# Exploring a minibinder against a CBS domain protein

The target is a CBS domain-containing protein from Nitrospirales, possibly a single domain of it. Its binding site spans helices and loops, combining hydrophobic patches with several arginines.

Target sequence: MIVREIMTTDVRFVTGDMTIEDAVGMMRKAKVQTIPVVGPDGLFAGMFTVRMFLKKALPAYIRSGDLPDVRFAPDLPQFHETLNQMRTAAVSTVMDVNHPTVVAENSALECAALLINTKRRIRSVPVVNAANQLIGLVTGWDIIKNLYQ

Starting minibinder, 93 residues: SVKLSEKDSEKMAELLLRLYIALVKAPPNEDYWDIFDDIIVYFLADDVEDQKEMVKALIDLIKENMEESGEIDENLEEAIEIAKEALELLESQ

Predicted complex (target, then binder):
Amino acid sequence: MIVREIMTTDVRFVTGDMTIEDAVGMMRKAKVQTIPVVGPDGLFAGMFTVRMFLKKALPAYIRSGDLPDVRFAPDLPQFHETLNQMRTAAVSTVMDVNHPTVVAENSALECAALLINTKRRIRSVPVVNAANQLIGLVTGWDIIKNLYQ
Amino acid sequence: SVKLSEKDSEKMAELLLRLYIALVKAPPNEDYWDIFDDIIVYFLADDVEDQKEMVKALIDLIKENMEESGEIDENLEEAIEIAKEALELLESQ
């Protein structure tokens, strides 16, 4: 079973110059937490994900691993301010440029391995061709619904 | 749906950050994080009703899992209390 046989081909995407506010509006309507990003050349550029957005929006001390009890730490109105400033920023400023992709000839098992890797929390895998054009998307549902041929 | 006031949006952002920290400290559970990510999307999209639905879903799931396992986790209890505060804020709209 190969990626071409199971992938979704009517892929919804956003552009890198779209504002985060508009991209999130599309994601809310589509009920997704991740969405592919296409650059100005029409080629795959990365993935906009809630987790990458949060990674860039969260205060630096959250990333250190020594997490405080926020109820007793200095007030956090700066987090809200940061979120408001990011709403008008371009998706390209926060997207995951290192998100894994596959080609249509790859084994569906390669997508399954990516999707079950809990450390990366990948929800979907973009399918690109040799020209780096976005041609498909593989979700856990695409794999599951095709297991019973 | 009705947009949160600037003051309520600021409070909600604080609660979401506190909730994030509680879930990071708690034993990992992908279902909690899946719901949390939805709450963030709906918060950024100014969708109060979907935020309420997902916050309630998170509370219910954490309680159900702790009841089934019989294991009490202090960070999950904290997450429930923060989420209840968030739900109260959202319901007052």

All structures and binding outcomes here are computational estimates, and none has been measured. Each design makes replacements in the running best, initially the starting binder.

## Design 1: p.Leu44Tyr

What does a larger, aromatic residue do in helix 2?

Prediction: The replacement is tolerated, and the running best stays. Tyrosine keeps leucine's contacts with target Val24 and Phe53, reaches Ile20 and hydrogen-bonds to the Leu83 and Arg87 backbones. Binder Phe43 and Asp46 lose their bonds to target Arg87, perhaps cancelling the gain.

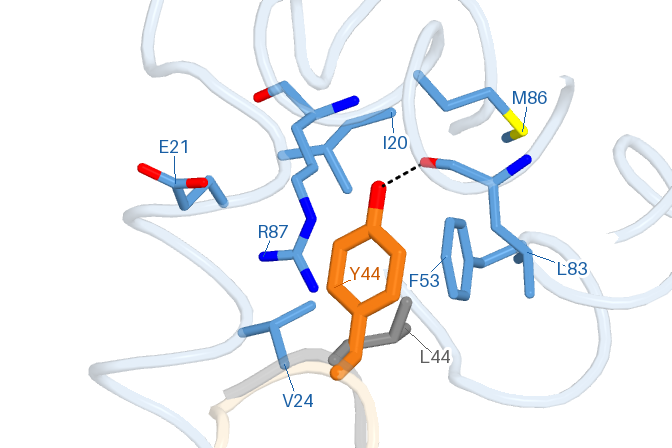
The p.Leu44Tyr site, with the old side chain gray, the new one orange and target residues, including Val24, Phe53 and Arg87, blue. Only one of the repeated predictions is pictured each time, with dashes for its possible hydrogen bonds; some don't hold up in repeat predictions, and the text doesn't count them.

## Design 2: p.Ser9Asp/p.Leu17Met/p.Asp34Pro

How do these changes to helices 1 and 2 fare?

Prediction: The design ranks far worse. Binder Asp9 still hydrogen-bonds to target His80, and binder Met17 remains among hydrophobic residues. Proline forfeits aspartate's hydrogen bonds to target Gln33 and salt bridge to Arg123. It may also distort helix 2, though its effect is not isolated.

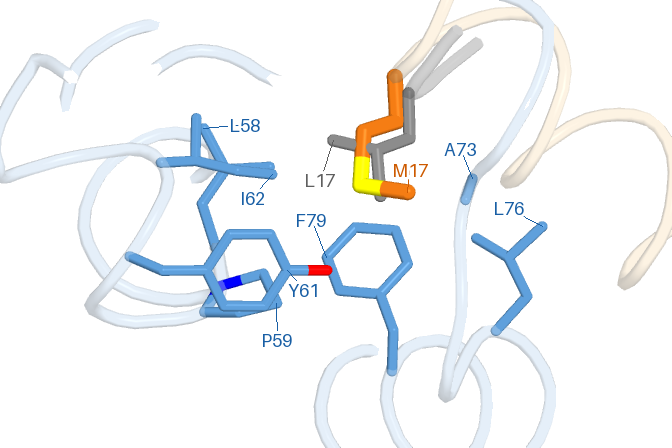
The p.Leu17Met site with target Leu58, Ile62, Leu76 and Phe79.

## Design 3: p.Trp33Ala

What follows from trimming this helix 2 side chain?

Prediction: Affinity is expected to stay similar, and the replacement is not kept. Tryptophan lies against target Arg51 and Arg121, whereas alanine makes only a backbone hydrogen bond to Arg121. The ring appears dispensable.

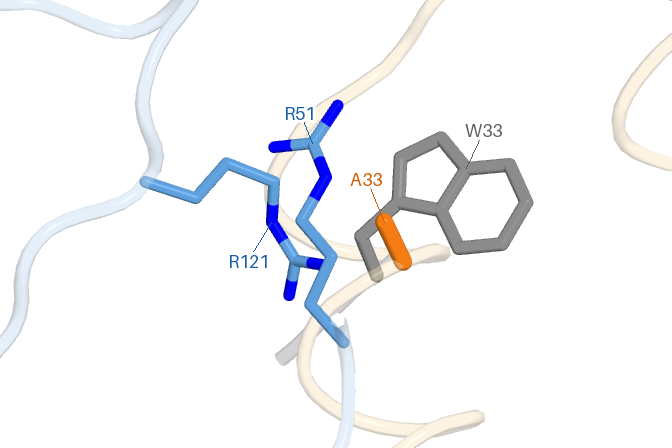
The p.Trp33Ala site with target Arg51 and Arg121.

## Design 4: p.Ile21Ser/p.Glu30Tyr/p.Asp47Ser

What if helix 1, helix 2 and the following loop change together?

Prediction: This is expected to be a weaker binder. Binder Ser21 loses target Ile62, while replacing the acids removes salt bridges to target Arg121, Arg123 and Arg28. Lost hydrophobic contact and lost charge pairing could both contribute.

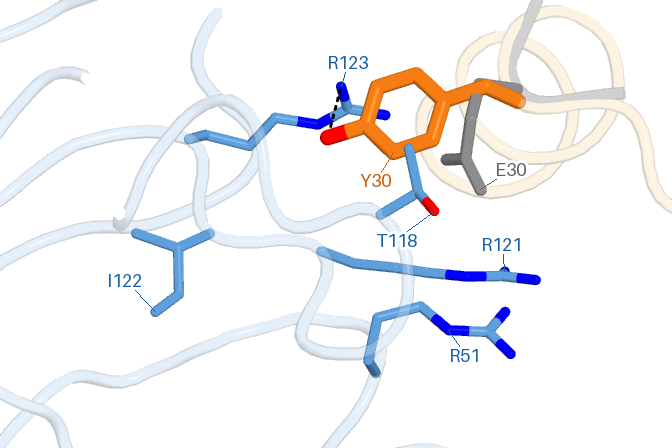
The p.Glu30Tyr site with target Arg121 and Arg123.

## Design 5: p.Ala13Ser/p.Leu17Gln/p.Glu30Phe

How do polar residues in helix 1 combine with a ring in helix 2?

Prediction: The combination is severely damaging, and the binder cannot be placed reliably. Originally, binder Ala13 and Leu17 both meet target Phe79, and binder Glu30 pairs with arginines. The replacements plausibly mismatch both surfaces, but no dependable new contacts confirm this.

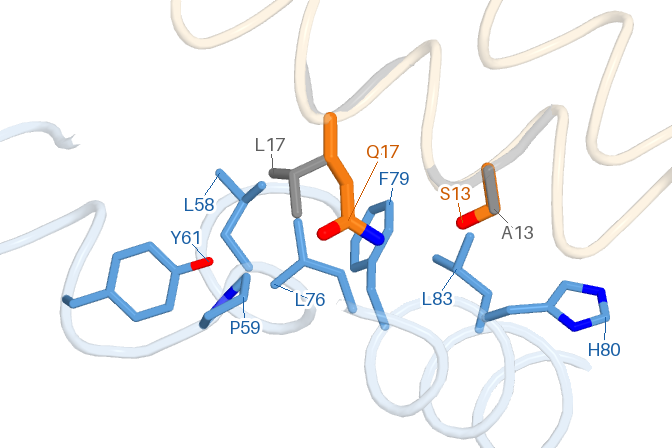
The p.Ala13Ser/p.Leu17Gln sites, laid onto the earlier design's pose, with target Leu76, Phe79 and His80.

## Design 6: p.Glu6Phe/p.Glu14Pro/p.Tyr20Phe

What do these replacements along helix 1 do?

Prediction: The design ranks far worse and sits differently on the target. Binder Phe6 finds no stable partner, and Pro14 only grazes target Leu76. Binder Phe20 keeps target Leu58 but exchanges Ile62 for Leu54, Lys55 and Phe79. Proline may disrupt the helix, so the missing tyrosine hydroxyl cannot be singled out.

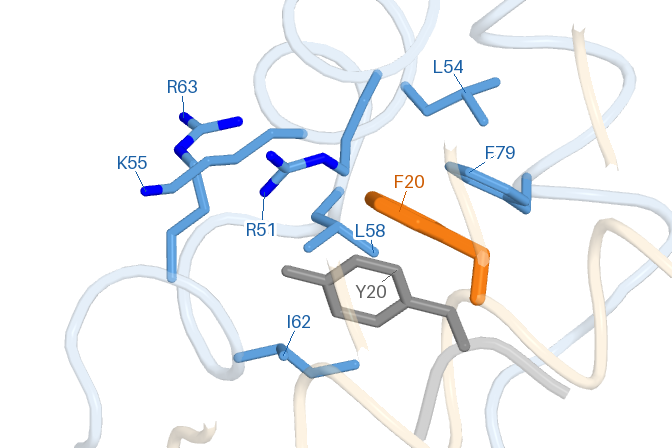
The p.Tyr20Phe site with target Leu54, Leu58, Ile62 and Phe79.

## Design 7: p.Leu44Ile/p.Asp50Glu/p.Glu78Ser

What comes of altering helices 2, 3 and 4?

Prediction: The changes are expected to reduce affinity. Binder Ile44 retains leucine's partners, and Glu50 makes no lasting contact. Binder Ser78 loses glutamate's contact with target Arg71, one possible cause amid several shifts elsewhere.

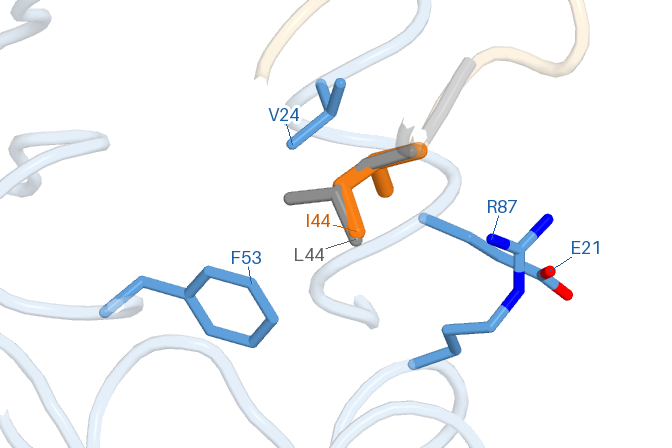
The p.Leu44Ile site with target Val24, Phe53 and Arg87.

## Design 8: p.Ser9Leu/p.Tyr20Glu/p.Glu30Asp

How does the interface respond to this set in helices 1 and 2?

Prediction: A much weaker binder is expected, with its position too uncertain to assign contacts. Leucine cannot reproduce serine's side-chain hydrogen bond to target His80, and glutamate brings charge where tyrosine meets target Leu58 and Ile62. Either might contribute.

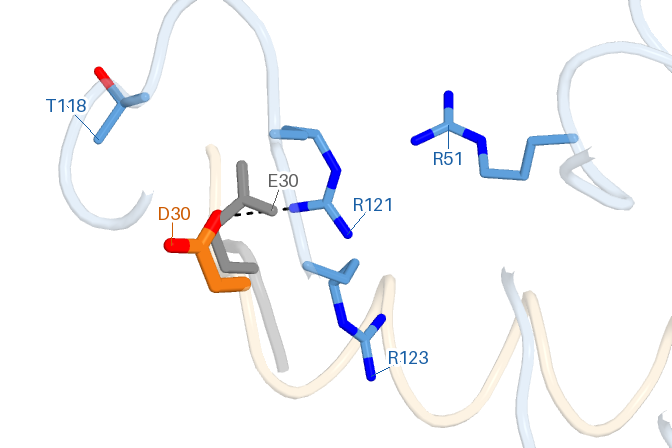
The p.Glu30Asp site with target Arg121 and Arg123.

## Design 9: p.Lys25Ala

What happens when this helix 1 lysine is shortened?

Prediction: The effect is negative. Lysine rests against target Leu67 and hydrogen-bonds to the Pro68 backbone. Alanine does neither, suggesting that reaching this target loop matters.

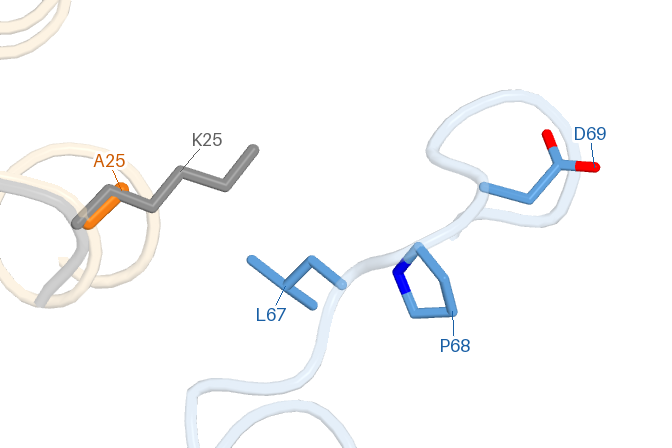
The p.Lys25Ala site with target Leu67, Pro68 and Asp69.

## Design 10: p.Tyr20Gln

How does an amide compare with a ring in helix 1?

Prediction: It is expected to reduce affinity sharply. Glutamine touches target Leu54 instead of Leu58 and Ile62, and binder Leu17 and Ile21 lose some of their original contacts. This hydrophobic patch seems to prefer a broad ring to a polar amide.

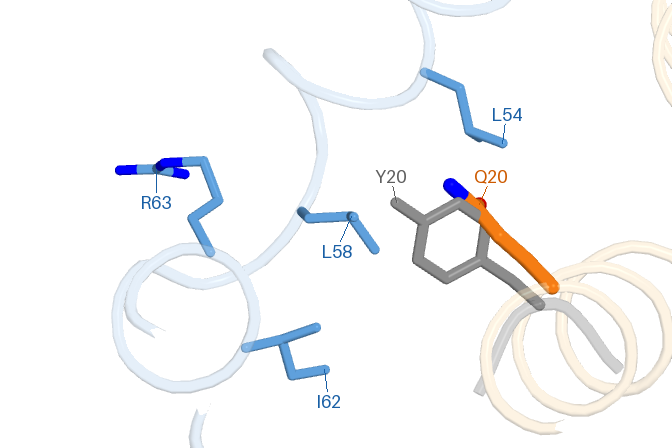
The p.Tyr20Gln site with target Leu54, Leu58 and Ile62.

## Design 11: p.Val41Ile

What does one extra carbon do in helix 2?

Prediction: It is expected to enhance affinity, and this design becomes the running best. Isoleucine keeps target Arg28 and trades Met27 for Gln33 and Val50, while binder Tyr20 gains target Leu54. A closer fit may outweigh the salt bridge lost between binder Asp37 and target Arg51.

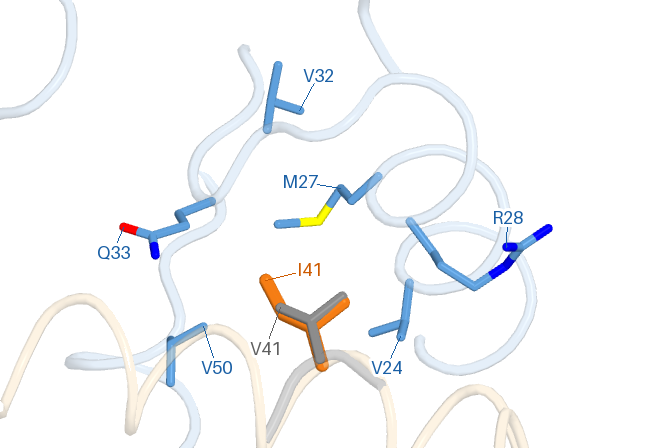
The p.Val41Ile site with target Met27, Arg28, Gln33 and Val50.

## Design 12: p.Val24Lys/p.Trp33Glu/p.Asp37Leu

With binder Ile41 in place, what does redistributing charge across helices 1 and 2 do?

Prediction: The design ranks better and becomes the running best. Binder Lys24 keeps valine's contact with target Leu67. Binder Glu33 replaces a ring contact with salt bridges to target Arg51 and Arg121. Binder Leu37 gives up aspartate's bridges to target Arg121 and Arg123 and nestles against Gln33, Val50 and Arg51. Charge and nonpolar bulk may now be better placed, but no single replacement can take the credit.

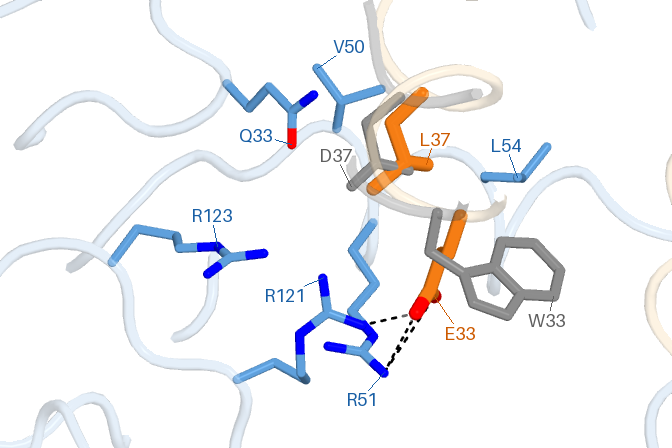
The p.Trp33Glu/p.Asp37Leu sites with target Gln33, Val50, Arg51 and Arg121.

## Design 13: p.Glu10Lys

What does reversing a charge in helix 1 do?

Prediction: The effect is neutral, so the running best stands. Lysine keeps target His80 and adds Pro77. Neither side chain forms a salt bridge with the target, which may explain the indifference to charge.

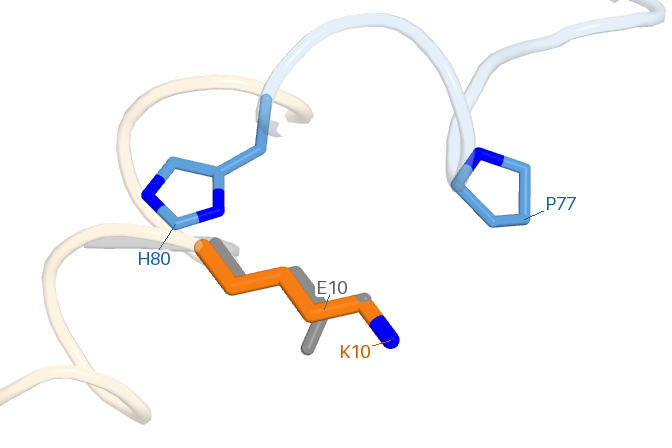
The p.Glu10Lys site with target Pro77 and His80.

## Design 14: p.Arg18Phe/p.Tyr20Met/p.Ala22Leu

How does a more hydrophobic helix 1 fare?

Prediction: The effect is strongly negative. Binder position 18 switches from target Val70 to Leu76, and binder Leu22 has no consistent partner. Of tyrosine's target contacts, Leu54, Leu58 and Ile62, methionine retains only Leu58. Losing the ring is a plausible cause, though not isolated here.

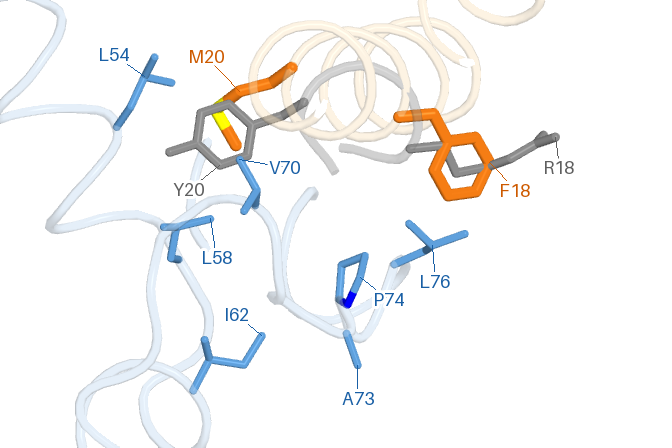
The p.Arg18Phe/p.Tyr20Met sites with target Leu58, Ile62, Val70 and Leu76.

## Design 15: p.Tyr20Trp/p.Glu30Asp/p.Phe36Tyr

What follows from chemically similar replacements in helices 1 and 2?

Prediction: The design ranks about level and is not carried forward. Binder Trp20 covers target Leu54 and Leu58 but loses Ile62, and binder Tyr36 keeps target Leu54. Binder Asp30 gains a salt bridge to target Arg121. Preserving aromatic and acidic character may account for the tolerance.

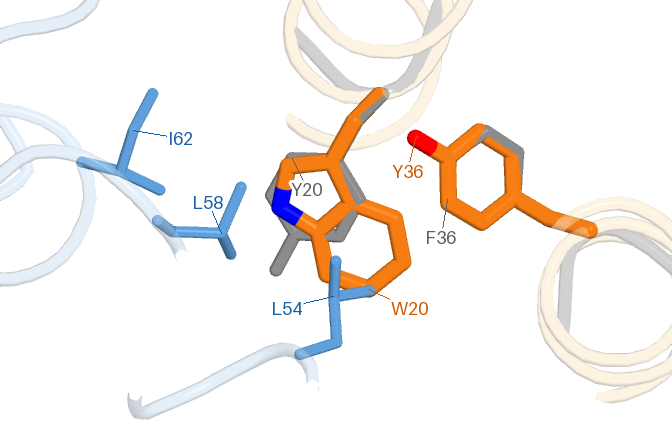
The p.Tyr20Trp/p.Phe36Tyr sites with target Leu54, Leu58 and Ile62.

## The final design

Design 12 is the overall best. It carries p.Val24Lys/p.Trp33Glu/p.Asp37Leu/p.Val41Ile, has a confidently modelled interface and is expected to be a stronger binder than the start.

Final sequence: SVKLSEKDSEKMAELLLRLYIALKKAPPNEDYEDIFLDIIIYFLADDVEDQKEMVKALIDLIKENMEESGEIDENLEEAIEIAKEALELLESQ

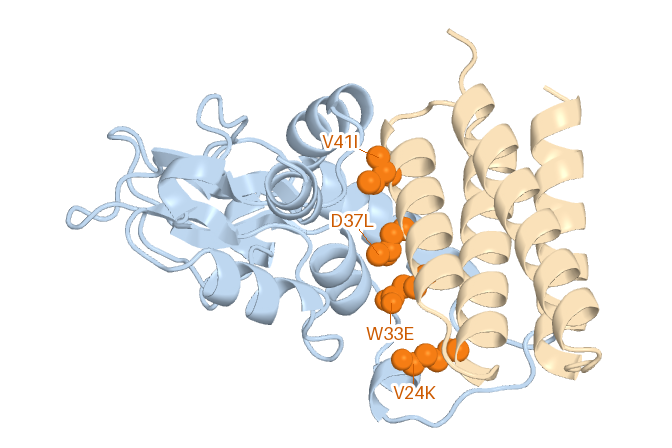
The whole final complex, with the target pale blue, the binder pale orange and side chains that differ from the start as orange spheres.

## What this target wants from a binder

On helix 1, the predictions favor a large aromatic residue at position 20, facing target Leu54, Leu58 and Ile62. Tyrosine serves, and tryptophan is tolerated in one combination. Hydrophobic binder Leu17 and Ile21 flank it, and Lys25 is preferred to alanine beside target Leu67 and Pro68.

On helix 2, they favor isoleucine over valine at position 41, near target Val50. Binder Leu37 and Glu33 are favored as part of a set with Lys24, while position 44 accepts leucine or tyrosine. Acids at binder positions 33, 34, 46, 47 and 50 pair with the target's arginines.

The predictions argue against a polar, nonaromatic residue at binder position 20. Less certainly, because these changes come in combinations, they also discourage prolines within the contact helices, polar residues at 17 and 21, and stripping several arginine-facing acids at once.